# Nanobody binding to a Kiloniellaceae anti-sigma factor antagonist

The site on this anti-sigma factor antagonist posed a problem of small side chains and exposed backbone. It lay where two helices ran out into loops rich in glycine, alanine and serine, with a few acidic groups and a tryptophan nearby, and a nanobody had to find a hold on that uneven mixture. All structures and binding outcomes here were computed from modelled interfaces, not measured.

Target: MEYDIGANGSGTVCHLSADLTFNDHEAFRAMLDDAVAQASGEIVLDLSKLEFIDSAGMGMLLVAQERSQSEGWSLAIDKPQGQVQKMLELAKLGQVVTIRS

Starting nanobody: QVQLVESGGGLVRTGGSLRLSCAASGSGIEKSIFKWYRQAPGLQREWIATILANGRVRYASSVEGRFTGSRENEETVYLYLNNLEPEDTAVYYCEVYVQEEKASYWGQGTQVTVSS

Co-folded model of the target and the binder:
Amino acid sequence: MEYDIGANGSGTVCHLSADLTFNDHEAFRAMLDDAVAQASGEIVLDLSKLEFIDSAGMGMLLVAQERSQSEGWSLAIDKPQGQVQKMLELAKLGQVVTIRS
Amino acid sequence: QVQLVESGGGLVRTGGSLRLSCAASGSGIEKSIFKWYRQAPGLQREWIATILANGRVRYASSVEGRFTGSRENEETVYLYLNNLEPEDTAVYYCEVYVQEEKASYWGQGTQVTVSS
Repeated sequence: MEYDIGANGSGTVCHLSADLTFNDHEAFRAMLDDAVAQASGEIVLDLSKLEFIDSAGMGMLLVAQERSQSEGWSLAIDKPQGQVQKMLELAKLGQVVTIRS
Repeated sequence: QVQLVESGGGLVRTGGSLRLSCAASGSGIEKSIFKWYRQAPGLQREWIATILANGRVRYASSVEGRFTGSRENEETVYLYLNNLEPEDTAVYYCEVYVQEEKASYWGQGTQVTVSS
């Protein structure tokens, strides 16, 4: 997984690319820590360039949602594509995490 | 509706200390993030610290080690300003992000003046 953090009006946007899999635990945690330090309150995960996600990657998104509830910020997932979109739909992740097209 | 009041500013000599407080009132603030900013005359507003709903605190490098943020409860946070320098002279602002509303509220600010 590779990432870039930018601003989106009043929010913080993490642009993810490559893959989000079980080997990405440390990188994903570091990304969230960086975003939270800069947070304006909402953190958006832009998945438009993420090519692949496995079950561990989806677990990381659920943990991020749980962390947001504990720490007081909000999580949204933007623009999942292809395989990533299909995996999130099959797991019904939109019932737990805000997903936007 | 959320309302914020900052207090604790004042005039202090170099090397002195102050405690700023920020009190929020209104519905939905139990899961909130408090942030401290400052703005010196002619400069842009500078982020100083973020106090998360669970009490964890993050600091800007410019103040780390000298300033300490803490959360008294869901409604009140403090910012302890230690070893103050004239460059710390600014209006200090508090912001609260209310998770349920996905919205922020700001206080009017409190003046800190550090004399040499």

Numbering is sequential along each chain, with no antibody scheme applied. Each trial mutated the working design, meaning the best nanobody up to that point, and was compared with it.

## 1. Ala53Asn and Arg58Val

Introduced into the starting nanobody, Ala53Asn and Arg58Val were a predicted improvement for binding. In CDR2, Asn53 kept alanine's backbone hydrogen bond and packing with target Glu71, while adding a bond to the Ser70 backbone and contact with Gly72. Val58 traded arginine's hydrogen bond to the target's Asp33 backbone for packing against Ala37. This trial could not divide the credit, and the pair entered the working design together.

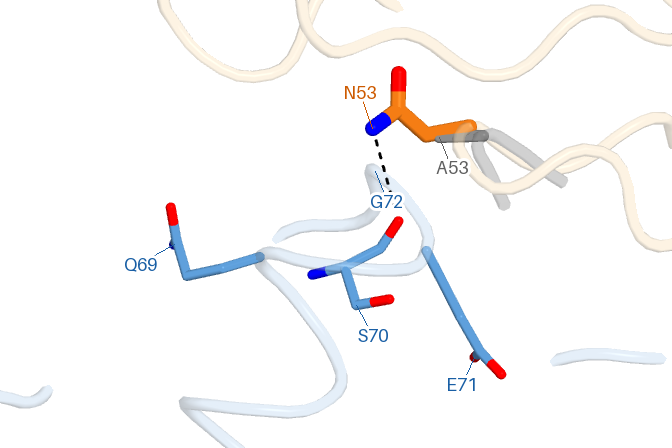
Ala53Asn beside target Gln69, Ser70, Glu71 and Gly72, with the old side chain gray, the new one orange and target residues blue. Each close-up shows one of several predicted models, with close polar atoms joined by dashes; the text follows the consensus of the predictions, so the two can differ.

## 2. Ile33Ser

Next to the working design, the Ile33Ser variant was predicted to bind worse. Ile33 in CDR1 had rested against target Gly72 and Trp73, whereas serine offered only a hydrogen bond to the Gly72 backbone. The binder's Lys31 also lost its bond to target Gln69. A small polar group was apparently poor compensation for nonpolar packing, and Ile33 stayed.

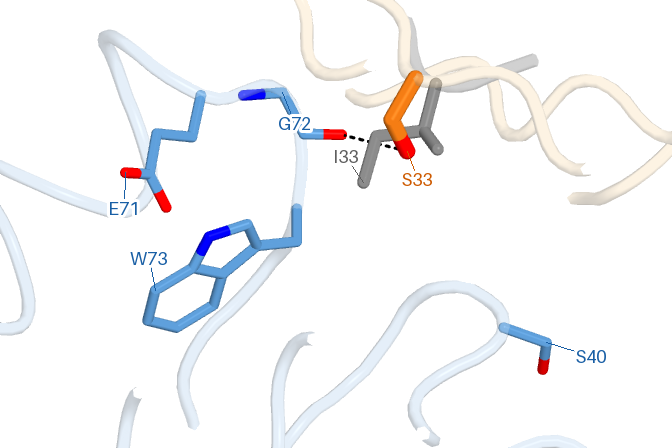
Ile33Ser near target Ser40, Glu71, Gly72 and Trp73.

## 3. Lys35Arg

With Lys35Arg, the modelled interaction was essentially undisturbed in strength. Lys35 in CDR1 had touched target Ala39 and bonded to its backbone. Arginine extended the backbone bonding to Val36 and Ser40, and the binder's Trp47 and Thr50 gained bonds to the target's Ala37 backbone. These additions brought no clear benefit, for reasons the contacts did not reveal, so the mutation was not carried forward.

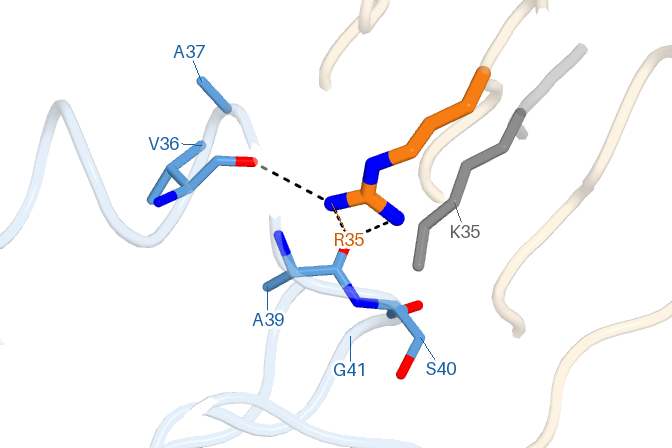
Lys35Arg with target Val36, Ala37, Ala39, Ser40 and Gly41.

## 4. Tyr97Phe

Carrying Tyr97Phe, the binder was expected to attach less firmly. Tyr97 in CDR3 had lain against target Gly41, Trp73 and Ser74 and hydrogen-bonded to Ser74. Lacking the hydroxyl, phenylalanine lost that bond and settled against Ser40 and Gly41, while the binder's Gln99 let go of the target's Ser68 backbone. The hydroxyl probably helped to position the ring, and tyrosine was retained.

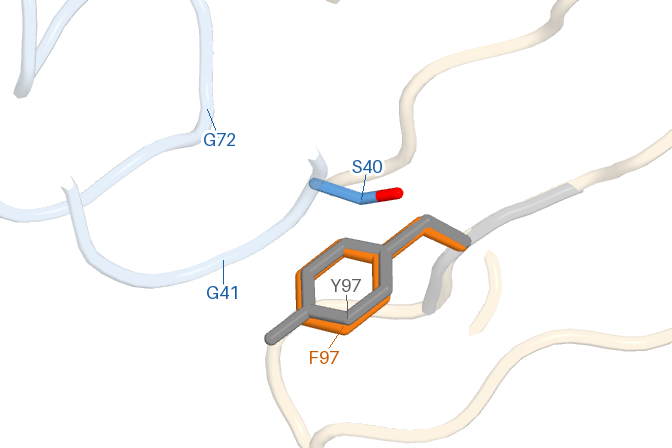
Tyr97Phe near target Ser40, Gly41 and Gly72, with the old binder laid onto the new pose.

## 5. Asn54Gly

Variant Asn54Gly showed a loss in computed affinity. Asn54 in CDR2 had only grazed target Ser70 and Glu71, and glycine merely brushed Ser70. So small a change in contacts hardly explained the result, although glycine may have made the loop more flexible. The mutation was dropped.

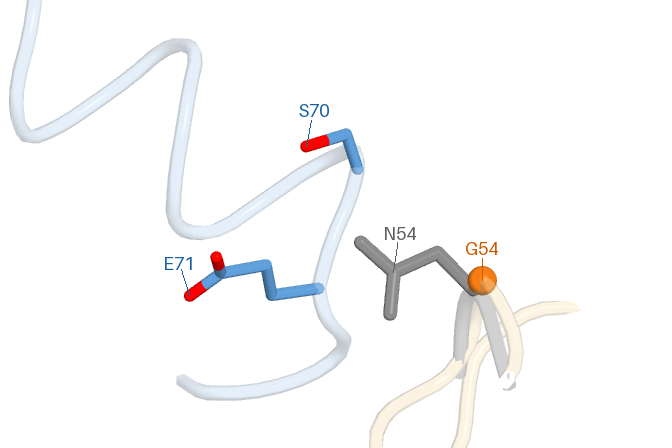
Asn54Gly beside target Ser70 and Glu71.

## 6. Asn54Trp and Tyr97Phe

Modelling Asn54Trp with Tyr97Phe suggested far poorer binding. No reliable arrangement of the complex emerged, so the new contacts could not be read. Tyr97Phe alone had been less damaging, which hinted that a bulky indole fitted badly beside target Ser70 and Glu71, though tryptophan was not tested separately. Neither mutation was kept.

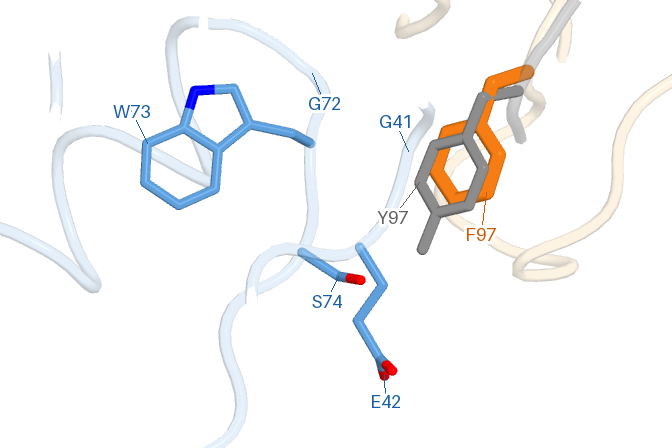
Tyr97Phe with target Gly41, Glu42, Gly72, Trp73 and Ser74.

## 7. Lys35Tyr

Introduced into the working design, Lys35Tyr was a large predicted setback. The nanobody docked differently, with Tyr35 packing against and hydrogen-bonding to target Arg29 in place of lysine's contact with Ala39. A rigid, neutral ring presumably could not serve the backbone at this helix end as a flexible, positive side chain had. The variant was discarded.

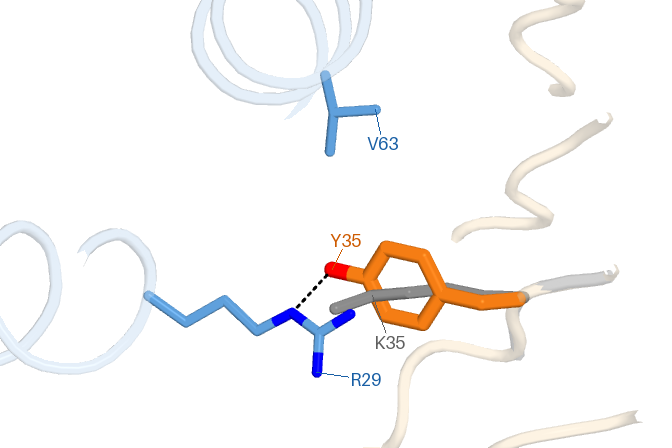
Lys35Tyr near target Arg29 and Val63, with the old binder laid onto the new pose.

## 8. Thr50Ser and Tyr97Arg

Compared with the working design, the variant with Thr50Ser and Tyr97Arg bound far worse in the prediction. Thr50 in CDR2 had scarcely reached target Ala39, while serine touched Ala37 and bonded to its backbone. Arg97 replaced tyrosine's contacts with a bond to the target's Gly72 backbone. The binder shifted, and its Ile33 slid from target Gly72 and Trp73 to Val36 and Glu71. Losing the ring was a plausible cause, but the mutations were not separated, and both were set aside.

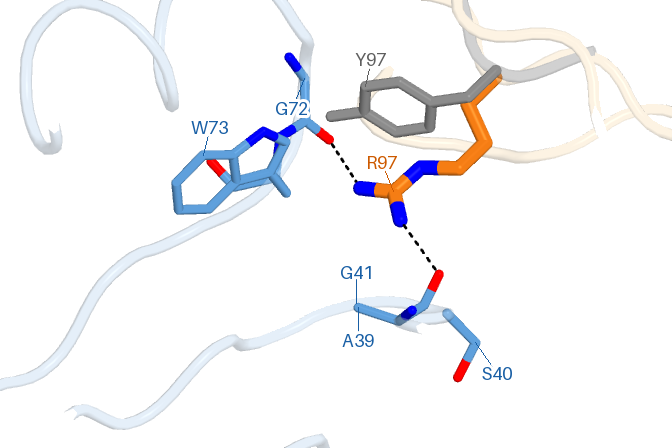
Tyr97Arg among target Ala39, Ser40, Gly41, Gly72 and Trp73, with the old binder laid onto the new pose.

## 9. Ile33Arg

Due to Ile33Arg, the modelled interaction was undermined. Arginine reached the backbone of target Ala39 but abandoned the packing on Gly72 and Trp73, and the binder's Lys31 again lost its bond to target Gln69. Since short and long polar replacements had both fared worse, nonpolar contact seemed to be what mattered here. Isoleucine remained.

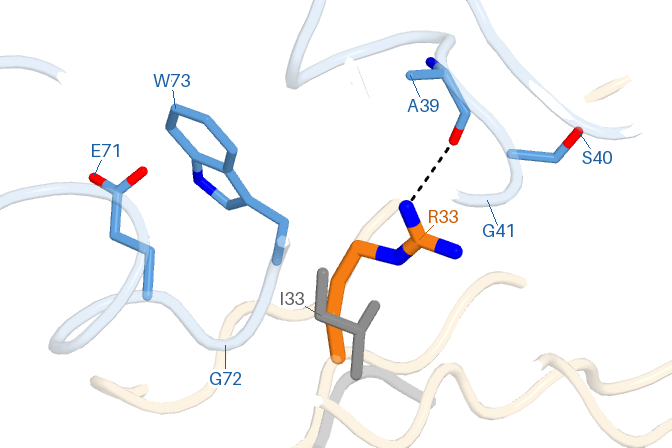
Ile33Arg with target Ala39, Ser40, Gly41, Glu71, Gly72 and Trp73.

## 10. Tyr97Leu

Carrying Tyr97Leu, the nanobody was predicted to hold the target less firmly. Leucine touched only target Ser40, giving up tyrosine's contacts with Gly41, Trp73 and Ser74. The binder's Asn54 gained packing on target Ser70 and Glu71, but Asn53 lost its bond to the Ser70 backbone. Hydrophobicity alone appeared insufficient at position 97, and leucine was not adopted.

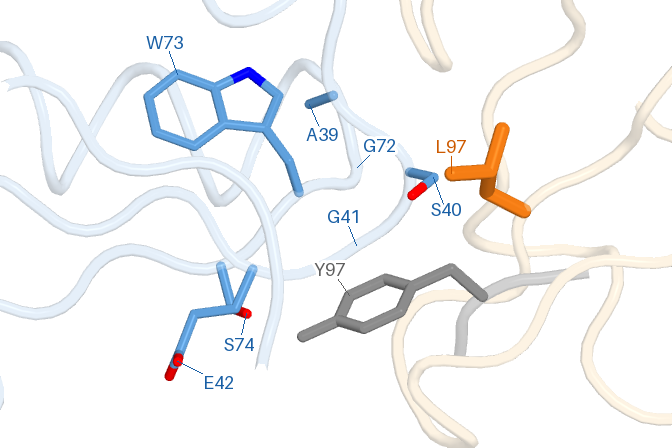
Tyr97Leu near target Ser40, Gly41, Trp73 and Ser74.

## 11. Glu100Pro

Variant Glu100Pro gave a gain in computed affinity. Neither residue at this CDR3 position made lasting contact with the target, so the effect was probably indirect: proline may have stiffened the loop, or removing a negative charge may have suited the acidic target. Elsewhere, the binder's Ile33 gained packing on target Glu71 and Asn54 on Ser70, while Val58 left Ala37 and Tyr97 left Trp73. Pro100 joined the working design.

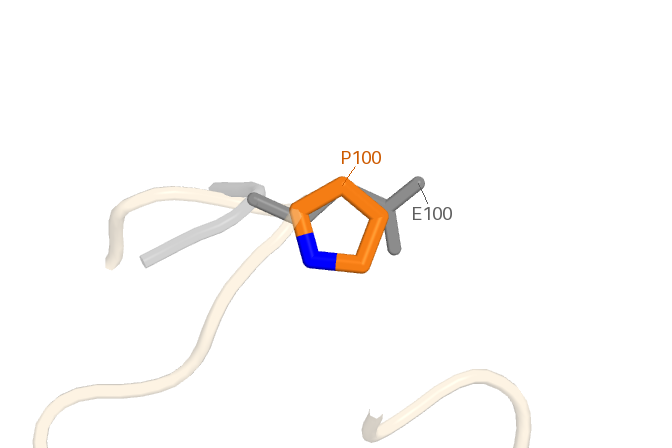
Glu100Pro, with the old binder laid onto the new pose and no target residue close enough to draw.

## 12. Lys35Arg

Modelling Lys35Arg, now alongside Pro100, suggested better binding. Lysine had been bonding to the backbone of target Ala37, Gln38 and Ala39, and to Ser40. Arginine bonded to the backbone of Val36, Ala37, Ala39 and Ser40 and widened the packing from Ala39 to include Ala37 and Gln38. The binder's Thr50 also settled against target Ala37.

A guanidinium group is well suited to the free carbonyls at a helix end. The same mutation had been neutral in trial 3, so its benefit seemed to depend on the interface that came with Pro100. Arg35 was carried forward.

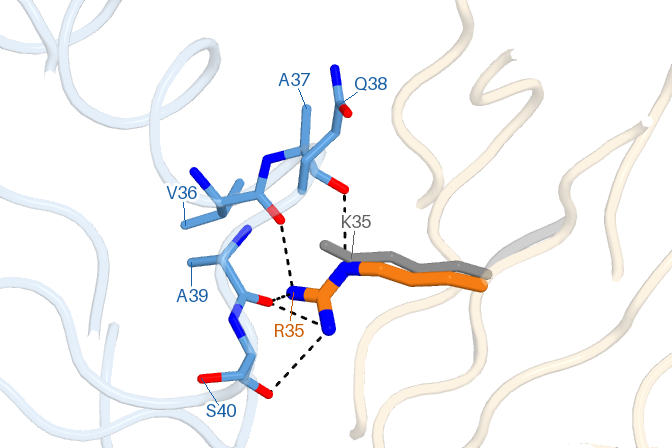
Lys35Arg against target Val36, Ala37, Gln38, Ala39 and Ser40.

## 13. Tyr97Leu

Introduced into the updated working design, Tyr97Leu was a severe setback for predicted binding. Tyrosine now lay against target Ser40 and Gly41, whereas leucine found no stable contact. The nanobody moved, pulling its Lys31 and Ile33 off target Gly72, which suggested that the ring helped to hold the whole binder in place. Tyr97 stayed.

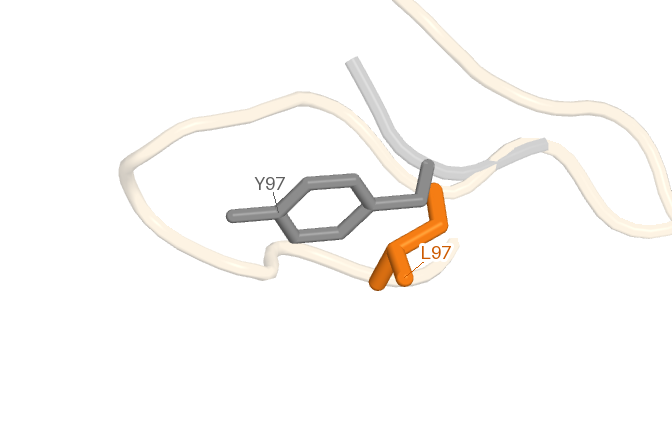
Tyr97Leu, with the old binder laid onto the new pose and no target residue near enough to show.

## 14. Tyr97Ser

Next to the working design, the Tyr97Ser variant was expected to bind worse. Serine did not maintain contact with target Ser40 and Gly41, although the binder's Lys102 moved against Gly41. Binder Arg35 lost its packing on target Ala39, and Asn53 its bond to the Ser70 backbone. A hydroxyl without the ring apparently lacked the reach, and the mutation was dropped.

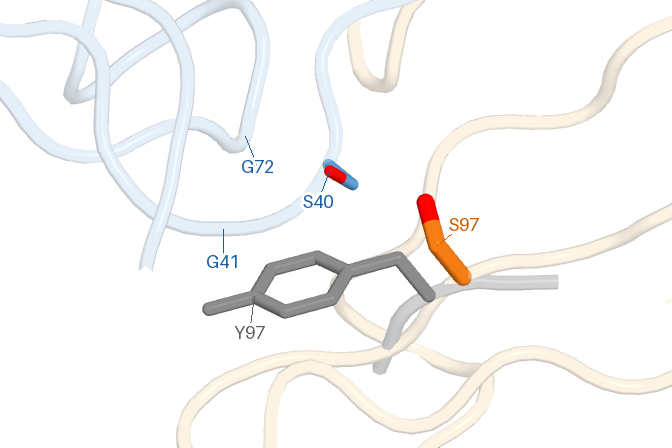
Tyr97Ser near target Ser40, Gly41 and Gly72.

## 15. Asn54Phe

Due to Asn54Phe, the computed interaction was badly undermined. By now Asn54 sat against target Ser70 and Glu71, with a backbone-to-backbone hydrogen bond to Ser70. With phenylalanine the complex could not be modelled with confidence. As with tryptophan earlier, an aromatic side chain may have been too bulky for this turn, so asparagine was kept.

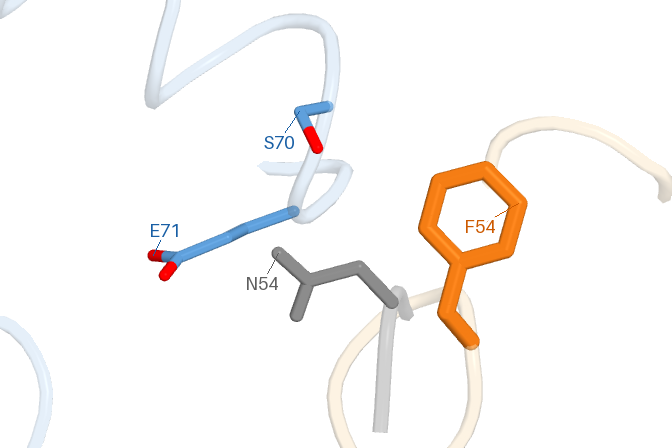
Asn54Phe beside target Ser70 and Glu71.

## 16. Asn53Ala

Carrying the reversion Asn53Ala, the binder was predicted to attach less firmly. Alanine preserved the backbone bond and packing with target Glu71 but lost the bond to the Ser70 backbone. The binder's Lys31 and Gln99 also lost their contacts with target Gly72. This isolated a contribution from asparagine, probably through its amide, and Asn53 remained.

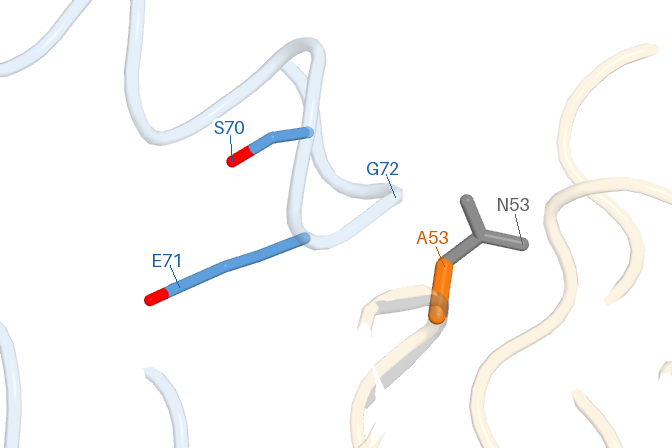
Asn53Ala with target Ser70, Glu71 and Gly72.

## The final design

The best design came from trial 12 and carried Lys35Arg, Ala53Asn, Arg58Val and Glu100Pro. It was predicted to bind far better than the starting nanobody, with a confidently modelled interface.

Final nanobody: QVQLVESGGGLVRTGGSLRLSCAASGSGIEKSIFRWYRQAPGLQREWIATILNNGRVVYASSVEGRFTGSRENEETVYLYLNNLEPEDTAVYYCEVYVQPEKASYWGQGTQVTVSS

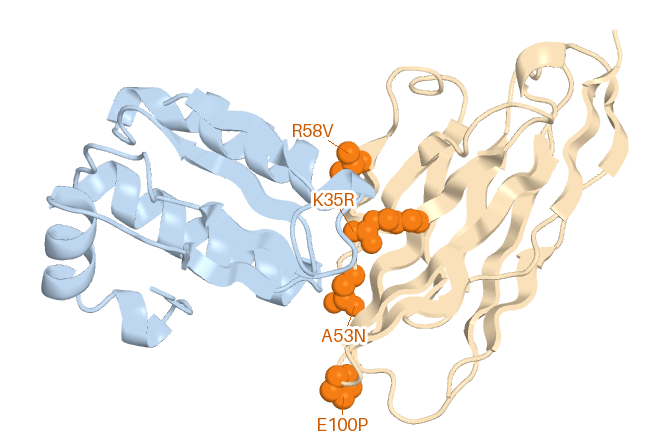
The whole final complex, with the target pale blue, the binder pale orange and side chains that differ from the start as orange spheres.

## What the target wanted

The predictions favored hydrogen bonds to the target's exposed backbone at both helix ends. Binder Arg35 served target Val36 to Ser40, supported by Trp47 and Thr50 at Ala37, while the compact, polar Asn53 and Asn54 served Ser70 and Glu71. Between these regions, the models preferred nonpolar Ile33 against target Gly72 and Trp73, and Tyr97, with both ring and hydroxyl, against Ser40 and Gly41.

Proline was favored at binder position 100 despite making no steady contact, and Arg35 helped only in its presence. Val58 was never tested alone. Binder Lys31, Leu52, Gln99 and Arg56, the last forming salt bridges with target Asp33 and Glu71, also lined the interface but were never varied.

The predictions argued against polar residues at binder position 33, tyrosine at 35, alanine at 53, glycine or aromatics at 54, and every tested replacement of Tyr97. A new hydrogen bond generally failed to make up for lost packing.